The target is a winged helix-turn-helix domain-containing protein from an uncultured Acetatifactor sp.

Target sequence: MSCWCVLKRNECSQNVYRMDNVAIHEKEHMVLLDGNPVELKPMEYSLLLMLVRHPNMVFSREQLLQEVWGDRYFGETRTVDNHIAILRKKLNWSEKIVTVHRVGYKLEVR

Starting nanobody, numbered sequentially rather than by an antibody scheme: QVQLVESGGGLVQAEGSLRLSCLVSGDISGGVSMGWYRQAPGKQREFVARIGMFGRIDYADSVRGRFTISKDNSKKTLYLQMGSLQPEDTAVYYCRLLYRGDYWGQGTQVTVSS

Co-folded model of the target and the binder:
């Protein structure tokens, strides 16, 4: 997690995450892959943000459902799997988002 | 093995207060989410309040401002302080703990009379 502070026209942002070739500007809800914008649906973005805030932490599907989708969710844990697959594809992170067998998912950062 | 035991339910008059407790037993390491749900007769179980695994507190709109969720890690106990109780709050209240698994208590009855 990195932050830089500026005055007047520039503000300190603690909501910019950089992970390999991806940059996430939280205030703008903007994701860049190799400097190019990537379109993520709201829940895809929310899931991504949860993972990048807690690198190397293993989340169960139920934990991700509750923390990302909340208590008004009407679907199944398979929704988590589908969103993980979308993130892997859109960010070219098939090796960064790791399936932990019988447990869940983590974003692996060296 | 994780077990949850609720207590503190009972009969109370409208505008009264109760504090529910949920004692957690078992080995827990890492972040857990804990919360309260309730089920009135003939209705589906509904969310009341939660402390997420990262400390975020959320309330159902129907209880916001009247109920307070808290926990005491040294006592392994989750609390629900219920104030300004109304007959519509009558329900069985369940403690929920989400860790690697999803755990529920057996519930405690809260009855609010007019």
């Amino acid at each position: 997690m990195s932050c830089w502070c500026v005055l007047k026209r520039n503000e300190c942002s603690q909501n910019v995450y950089r992970m390999d070739n991806v940059a996430i500007h939280e205030k703008e809800h903007m994701v860049l892959l190799d400097g190019n914008p990537v379109e993520l649906k709201p829940m895809e973005y929310s899931l991504l943000l949860m993972l990048v805030r807690h690198p190397n932490m293993v989340f169960s599907r139920e934990q991700l459902l509750q923390e990302v989708w909340g208590d008004r969710y009407f679907g199944e844990t398979r929704t988590v799997d589908n969103h993980i697959a979308i993130l892997r594809k859109k960010l070219n992170w098939s090796e960064k988002i790791v399936t932990v067998h019988r447990v869940g998912y983590k974003l692996e950062v060296r | 093995q994780v077990q949850l035991v609720e207590s503190g339910g009972g009969l109370v008059q409208a505008e009264g207060s109760l504090r529910l407790s949920c004692l957690v037993s078992g080995d827990i390491s890492g972040g857990v989410s804990m919360g309260w749900y309730r089920q009135a007769p003939g209705k589906q179980r509904e969310f009341v309040a939660r402390i997420g695994m990262f400390g975020r507190i959320d309330y159902a709109d129907s209880v916001r401002g009247r109920f307070t969720i808290s926990k005491d890690n040294s006592k392994k106990t989750l609390y629900l302080q219920m104030g300004s109780l109304q007959p519509e709050d009558t329900a069985v209240y369940y403690c929920r703990l989400l860790y690697r698994g999803d755990y529920w208590g057996q519930g405690t009855q809260v009855t609010v009379s007019s």

Every structure and binding outcome here was computed, and nothing was measured.

The first candidate combined G52->I and F54->I in the binder's CDR2. G52 had only grazed the target's E67, while F54 lay against the target's M50, H54, M57 and F59. The predicted outcome was a large loss of affinity, with no reliable pose. Isoleucine may have crowded position 52 or covered the largely hydrophobic patch less well than a flat ring, but the two edits could not be separated.

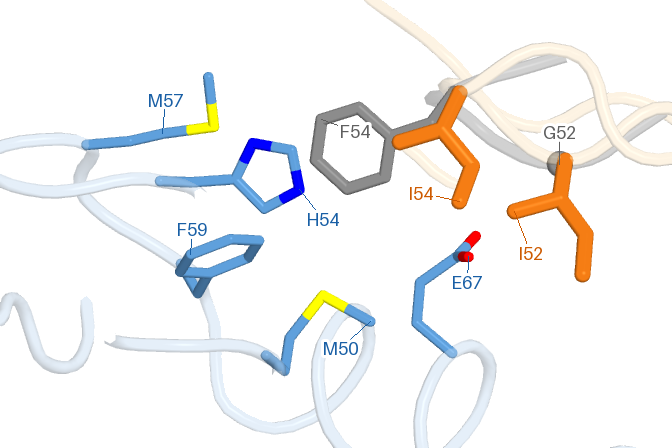
G52->I and F54->I overlaid on the earlier pose near target M50, H54, M57, F59 and E67, with old side chains gray, new ones orange and target residues blue. Here and below, any dashes link polar atoms that lie close in one sampled model; the text counts only contacts that most of the models share.

Next came M53->L with D58->A, also in CDR2. M53 had rested on the target's F59, Q63 and E67, with a backbone hydrogen bond to E67, and D58 had no steady partner. This candidate was predicted to bind more strongly than the starting design, and both edits were kept. L53 retained the backbone bond and packed against target M57, F59 and Q63, while A58 brushed target D71. Elsewhere, binder G31 gained a backbone hydrogen bond to target Q63, and binder Y37 reached target F74. Leucine may have fitted the patch better, or removing an acid near D71 may have eased repulsion.

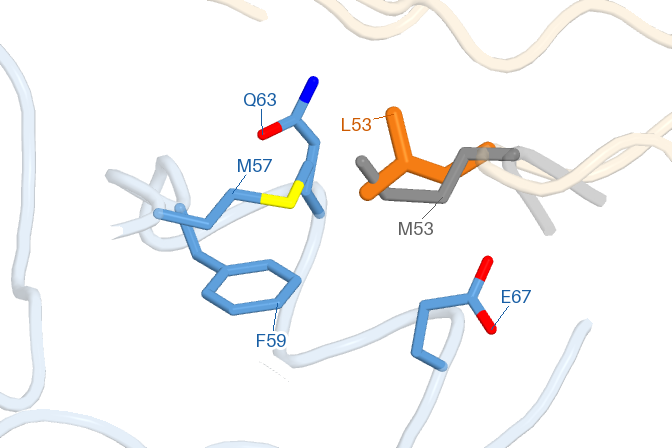
M53->L with target M57, F59, Q63 and E67.

G52->N then put an amide where the binder's glycine had hardly reached target E67. The computed verdict was an improvement, and the edit was carried forward. N52 packed against E67 and hydrogen-bonded to it, although the backbone bonds from binder L53 to E67 and from binder Y99 to target Q63 disappeared. A small hydrogen-bond donor probably suited the space beside that carboxylate.

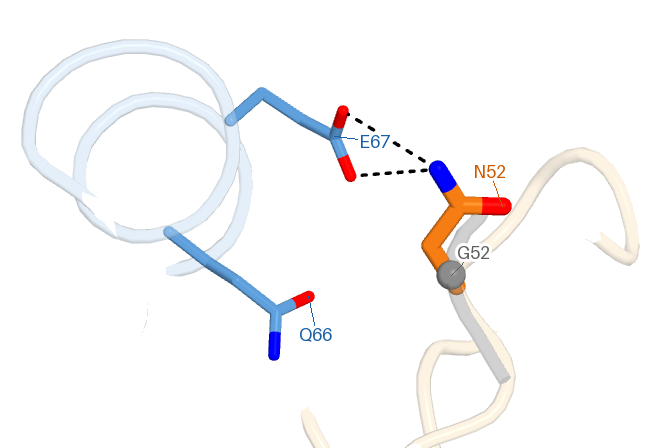
G52->N with target Q66 and E67.

In CDR3, Y99->G removed the side chain of a binder residue whose backbone now hydrogen-bonded to target S60. The prediction was a steep drop in affinity, and no dependable pose emerged. A backbone contact does not explain this, but the tyrosine may have supported a loop shape that flexible glycine could not hold.

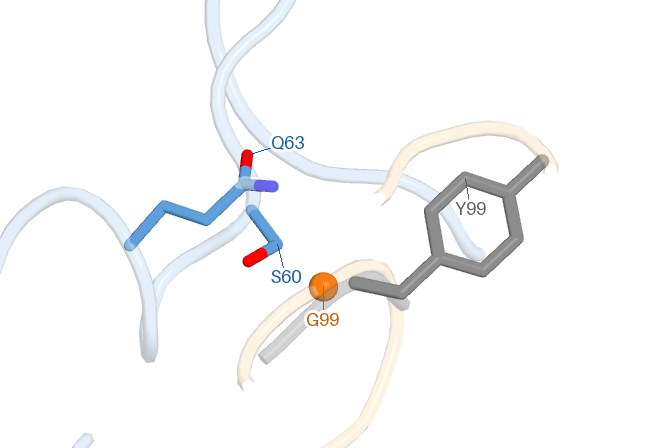
Y99->G overlaid on the earlier pose, with target S60 and Q63.

Another CDR3 candidate paired L98->S with G101->K. L98 had leaned on target E62 and Q66 and made a backbone hydrogen bond to Q63, while G101 just skimmed E62. This binder was expected to bind far more weakly than the best design so far. S98 hydrogen-bonded to Q66 but lost leucine's other contacts, and K101 formed no salt bridge with E62. Lost packing or the loss of a loop glycine could have been responsible.

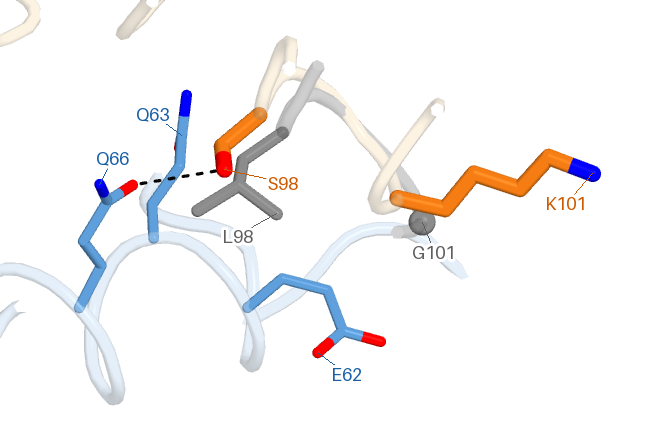
L98->S and G101->K with target E62, Q63 and Q66.

N52->K and Y99->S were introduced together, replacing the binder residues that hydrogen-bonded to target E67 and, through the backbone, S60. The modelled verdict was severe impairment, without a trustworthy pose. Lysine might have been too long for position 52, but losing the tyrosine could have been enough by itself.

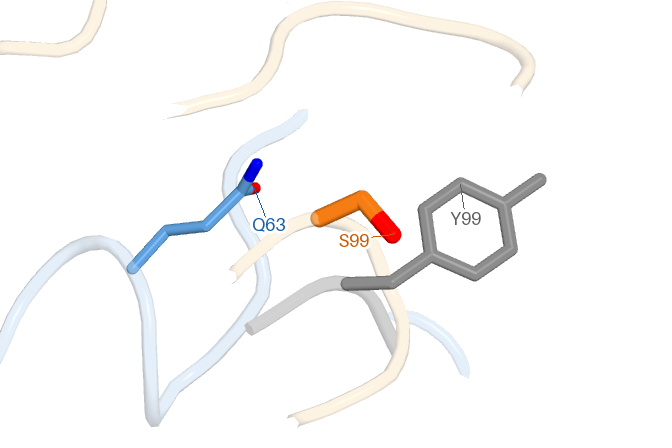
Y99->S with target Q63.

R50->K changed the CDR2 arginine that packed against target D71 and formed a salt bridge with it. The predicted result was a loss of affinity. K50 made salt bridges to both E67 and D71, but binder S33 lost its hydrogen bond to target Q66 and binder F47 came off target R72. Charge alone seemed insufficient, and arginine's broad guanidinium group may have positioned the neighbouring contacts better.

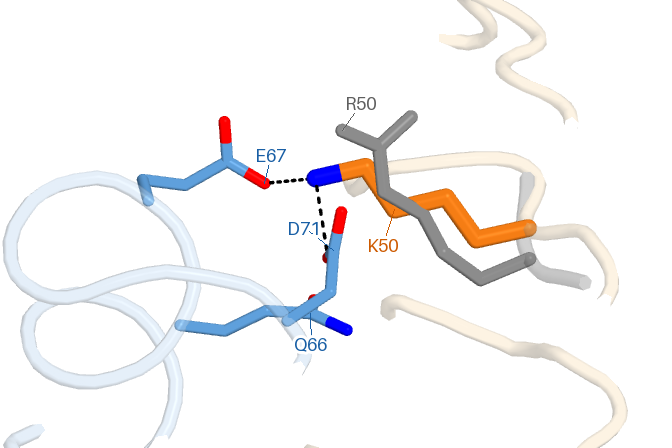
R50->K with target Q66, E67 and D71.

Y99->T placed a small, branched residue at the binder position whose backbone met target S60. This candidate was computed to bind much more weakly than the best design so far and had no convincing pose. Threonine is less flexible than glycine, so the missing aromatic bulk looked a likelier cause than flexibility alone.

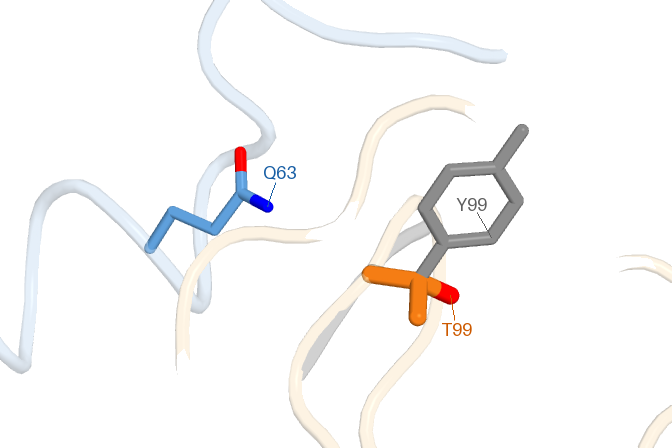
Y99->T overlaid on the earlier pose, with target Q63.

G101->S was tried on its own, at the binder glycine that lay only lightly against target E62. The predicted verdict was a major impairment. S101 had no steady target contact. Binder F47 lost target R72, while binder R50 and Y99 picked up target Q66 and Q63. These shifts hardly explained so large an effect. The loop may have needed a backbone geometry that favors glycine, which would also fit the earlier candidate containing K101.

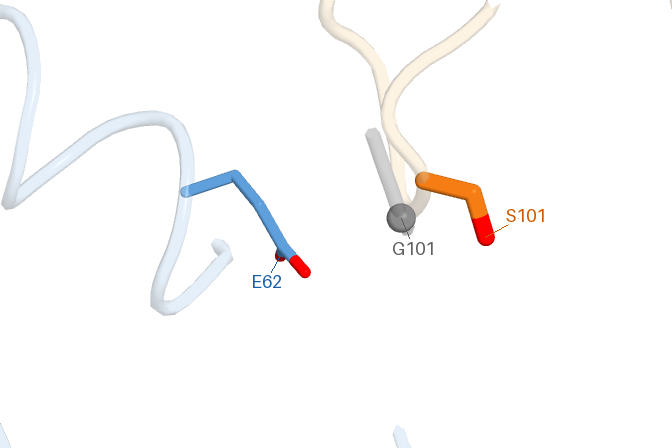
G101->S with target E62.

R100->L removed a charge from the CDR3 residue that rested on target V103. Predicted affinity was essentially unchanged, and R100 stayed. Leucine packed on V103 too, though binder L98 lost its backbone bond to target Q63. The contact probably relied on nonpolar carbon atoms, which both side chains offer.

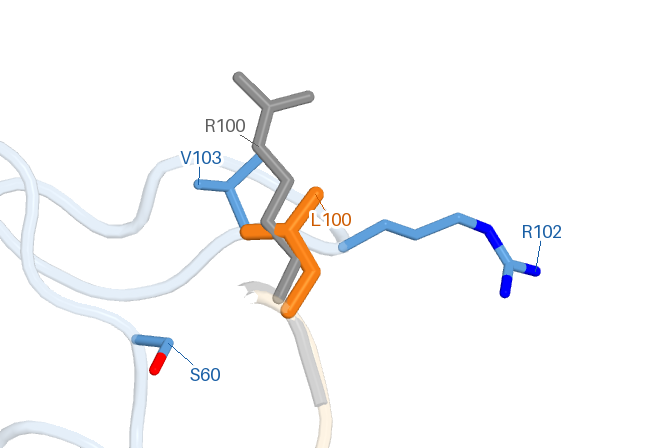
R100->L with target S60, R102 and V103.

F54->K came with D102->N. The binder's F54 had covered target M50, H54, M57 and F59, while its D102 sat at the fringe of target E62. This candidate was modelled as binding far more weakly than the best design so far. K54 touched only H54, and N102 remained marginal. Replacing a ring with a charge on a hydrophobic patch was the likelier cause, although neither edit was tested alone.

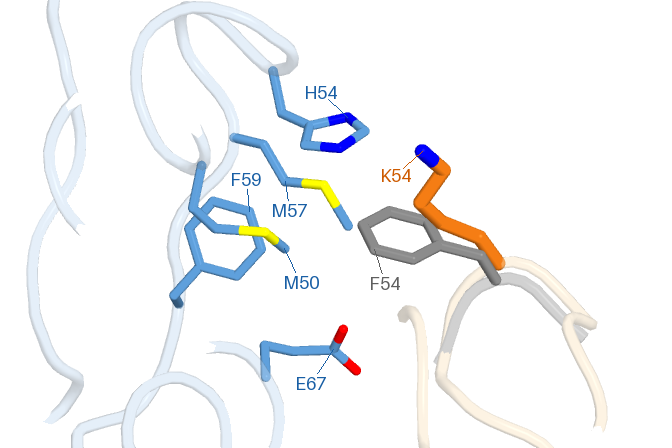
F54->K with target M50, H54, M57, F59 and E67.

L98->T returned to the binder leucine that lay on target E62 and Q66, with its backbone bonded to Q63. The computed verdict was an improvement, and the edit was kept. T98 packed against E62 and Q63 and hydrogen-bonded to Q66, while binder L53 lost touch with target M57. Threonine plausibly suited this polar helix face by supplying both a hydroxyl and some packing surface, whereas serine had made only the hydrogen bond.

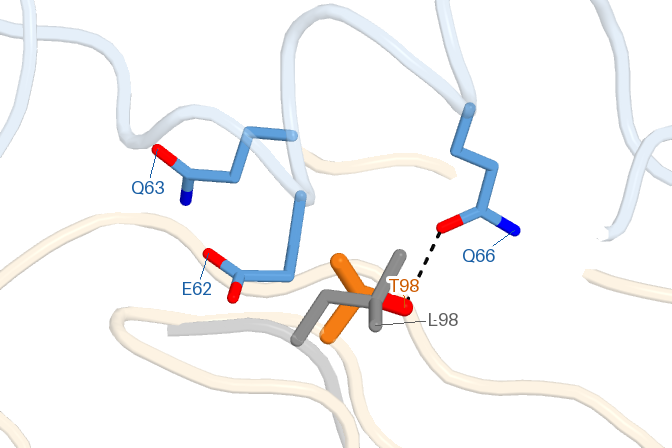
L98->T with target E62, Q63 and Q66.

T98->R then exchanged that threonine, with its contacts to target E62, Q63 and Q66, for a long basic side chain. The prediction was no real change in affinity, so T98 remained. R98 packed against E62 and Q66 without a salt bridge. Binder L53 regained target M57, and binder F54 lost target M50. The position apparently accepted polar residues of very different sizes, provided they packed against the helix.

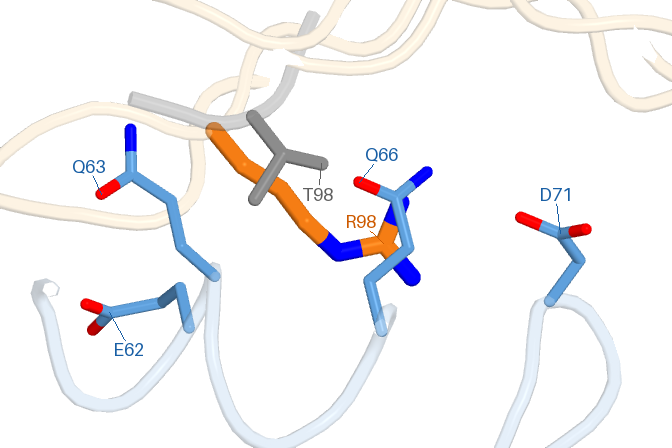
T98->R with target E62, Q63, Q66 and D71.

Y99->G was evaluated again, now beside T98, with the binder tyrosine's backbone still bonded to target S60. The candidate was predicted to bind far more weakly than the best design so far and again lacked a reliable pose. The new neighbour evidently did not make up for whatever support the tyrosine gave.

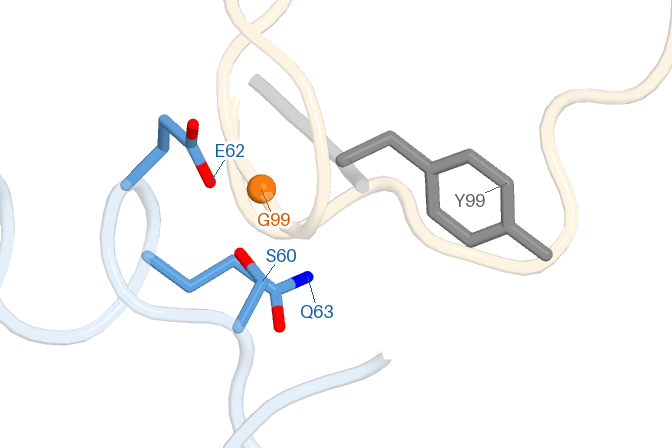
Y99->G overlaid on the earlier pose, with target S60, E62 and Q63.

R50->L put a nonpolar side chain in place of the binder arginine paired with target D71. The modelled verdict was severe impairment, with no credible pose. Leucine cannot form a salt bridge, which probably explained why it fared worse than lysine had.

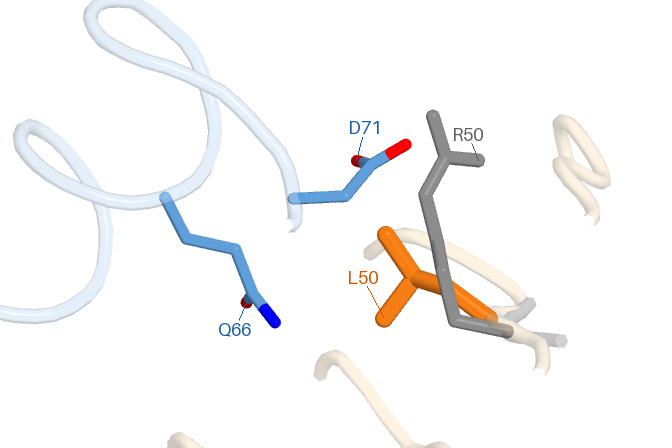
R50->L with target Q66 and D71.

N52->H swapped the binder amide that packed on and hydrogen-bonded to target E67 for a ring. The predicted outcome was a large loss of affinity. H52 nevertheless kept both interactions and added a hydrogen bond to target D71. Binder R50 and L53 also gained contacts, while binder F54 slipped off target M50. The contacts did not account for the drop, though the ring may have been too bulky here.

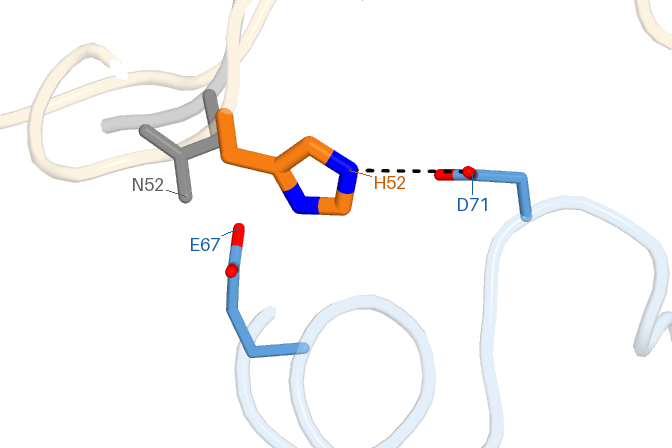
N52->H with target E67 and D71.

The best design overall carried G52->N, M53->L, D58->A and L98->T. It had a confidently modelled interface and was predicted to bind far better than the start.

Final sequence: QVQLVESGGGLVQAEGSLRLSCLVSGDISGGVSMGWYRQAPGKQREFVARINLFGRIAYADSVRGRFTISKDNSKKTLYLQMGSLQPEDTAVYYCRLTYRGDYWGQGTQVTVSS

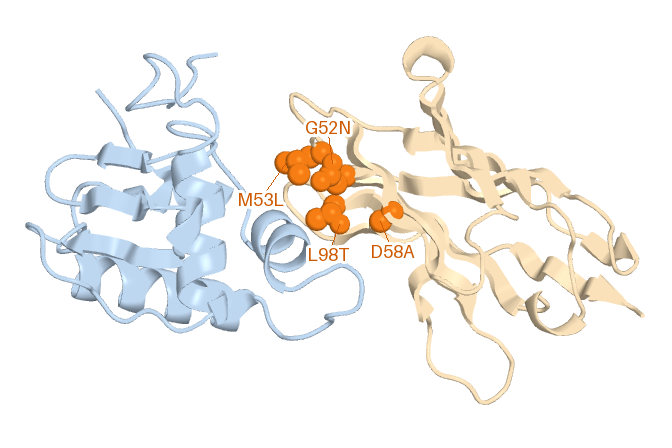
The final complex, with the target pale blue, the binder pale orange and the side chains that differ from the start as orange spheres.

Against this target, the predictions favor hydrophobic cover for its M50, H54, M57 and F59 patch, supplied by binder F54 with L53 alongside. The target's acidic E67 and D71 call for a compact donor such as asparagine at binder position 52 and an arginine at 50. The polar face formed by target E62, Q63 and Q66 suits threonine or arginine at binder position 98, and target V103 accepts arginine or leucine at 100. Binder G31, S33, Y37, F47 and W104 complete the modelled interface, though they were never varied.

The predictions also favor keeping the binder's Y99 and G101, perhaps for the shape of CDR3. They argue against small residues at 99, replacing R50 and bulky side chains at 52, and, on evidence from paired edits only, against giving up the ring at 54. An extra hydrogen bond or salt bridge did not by itself mean better predicted binding.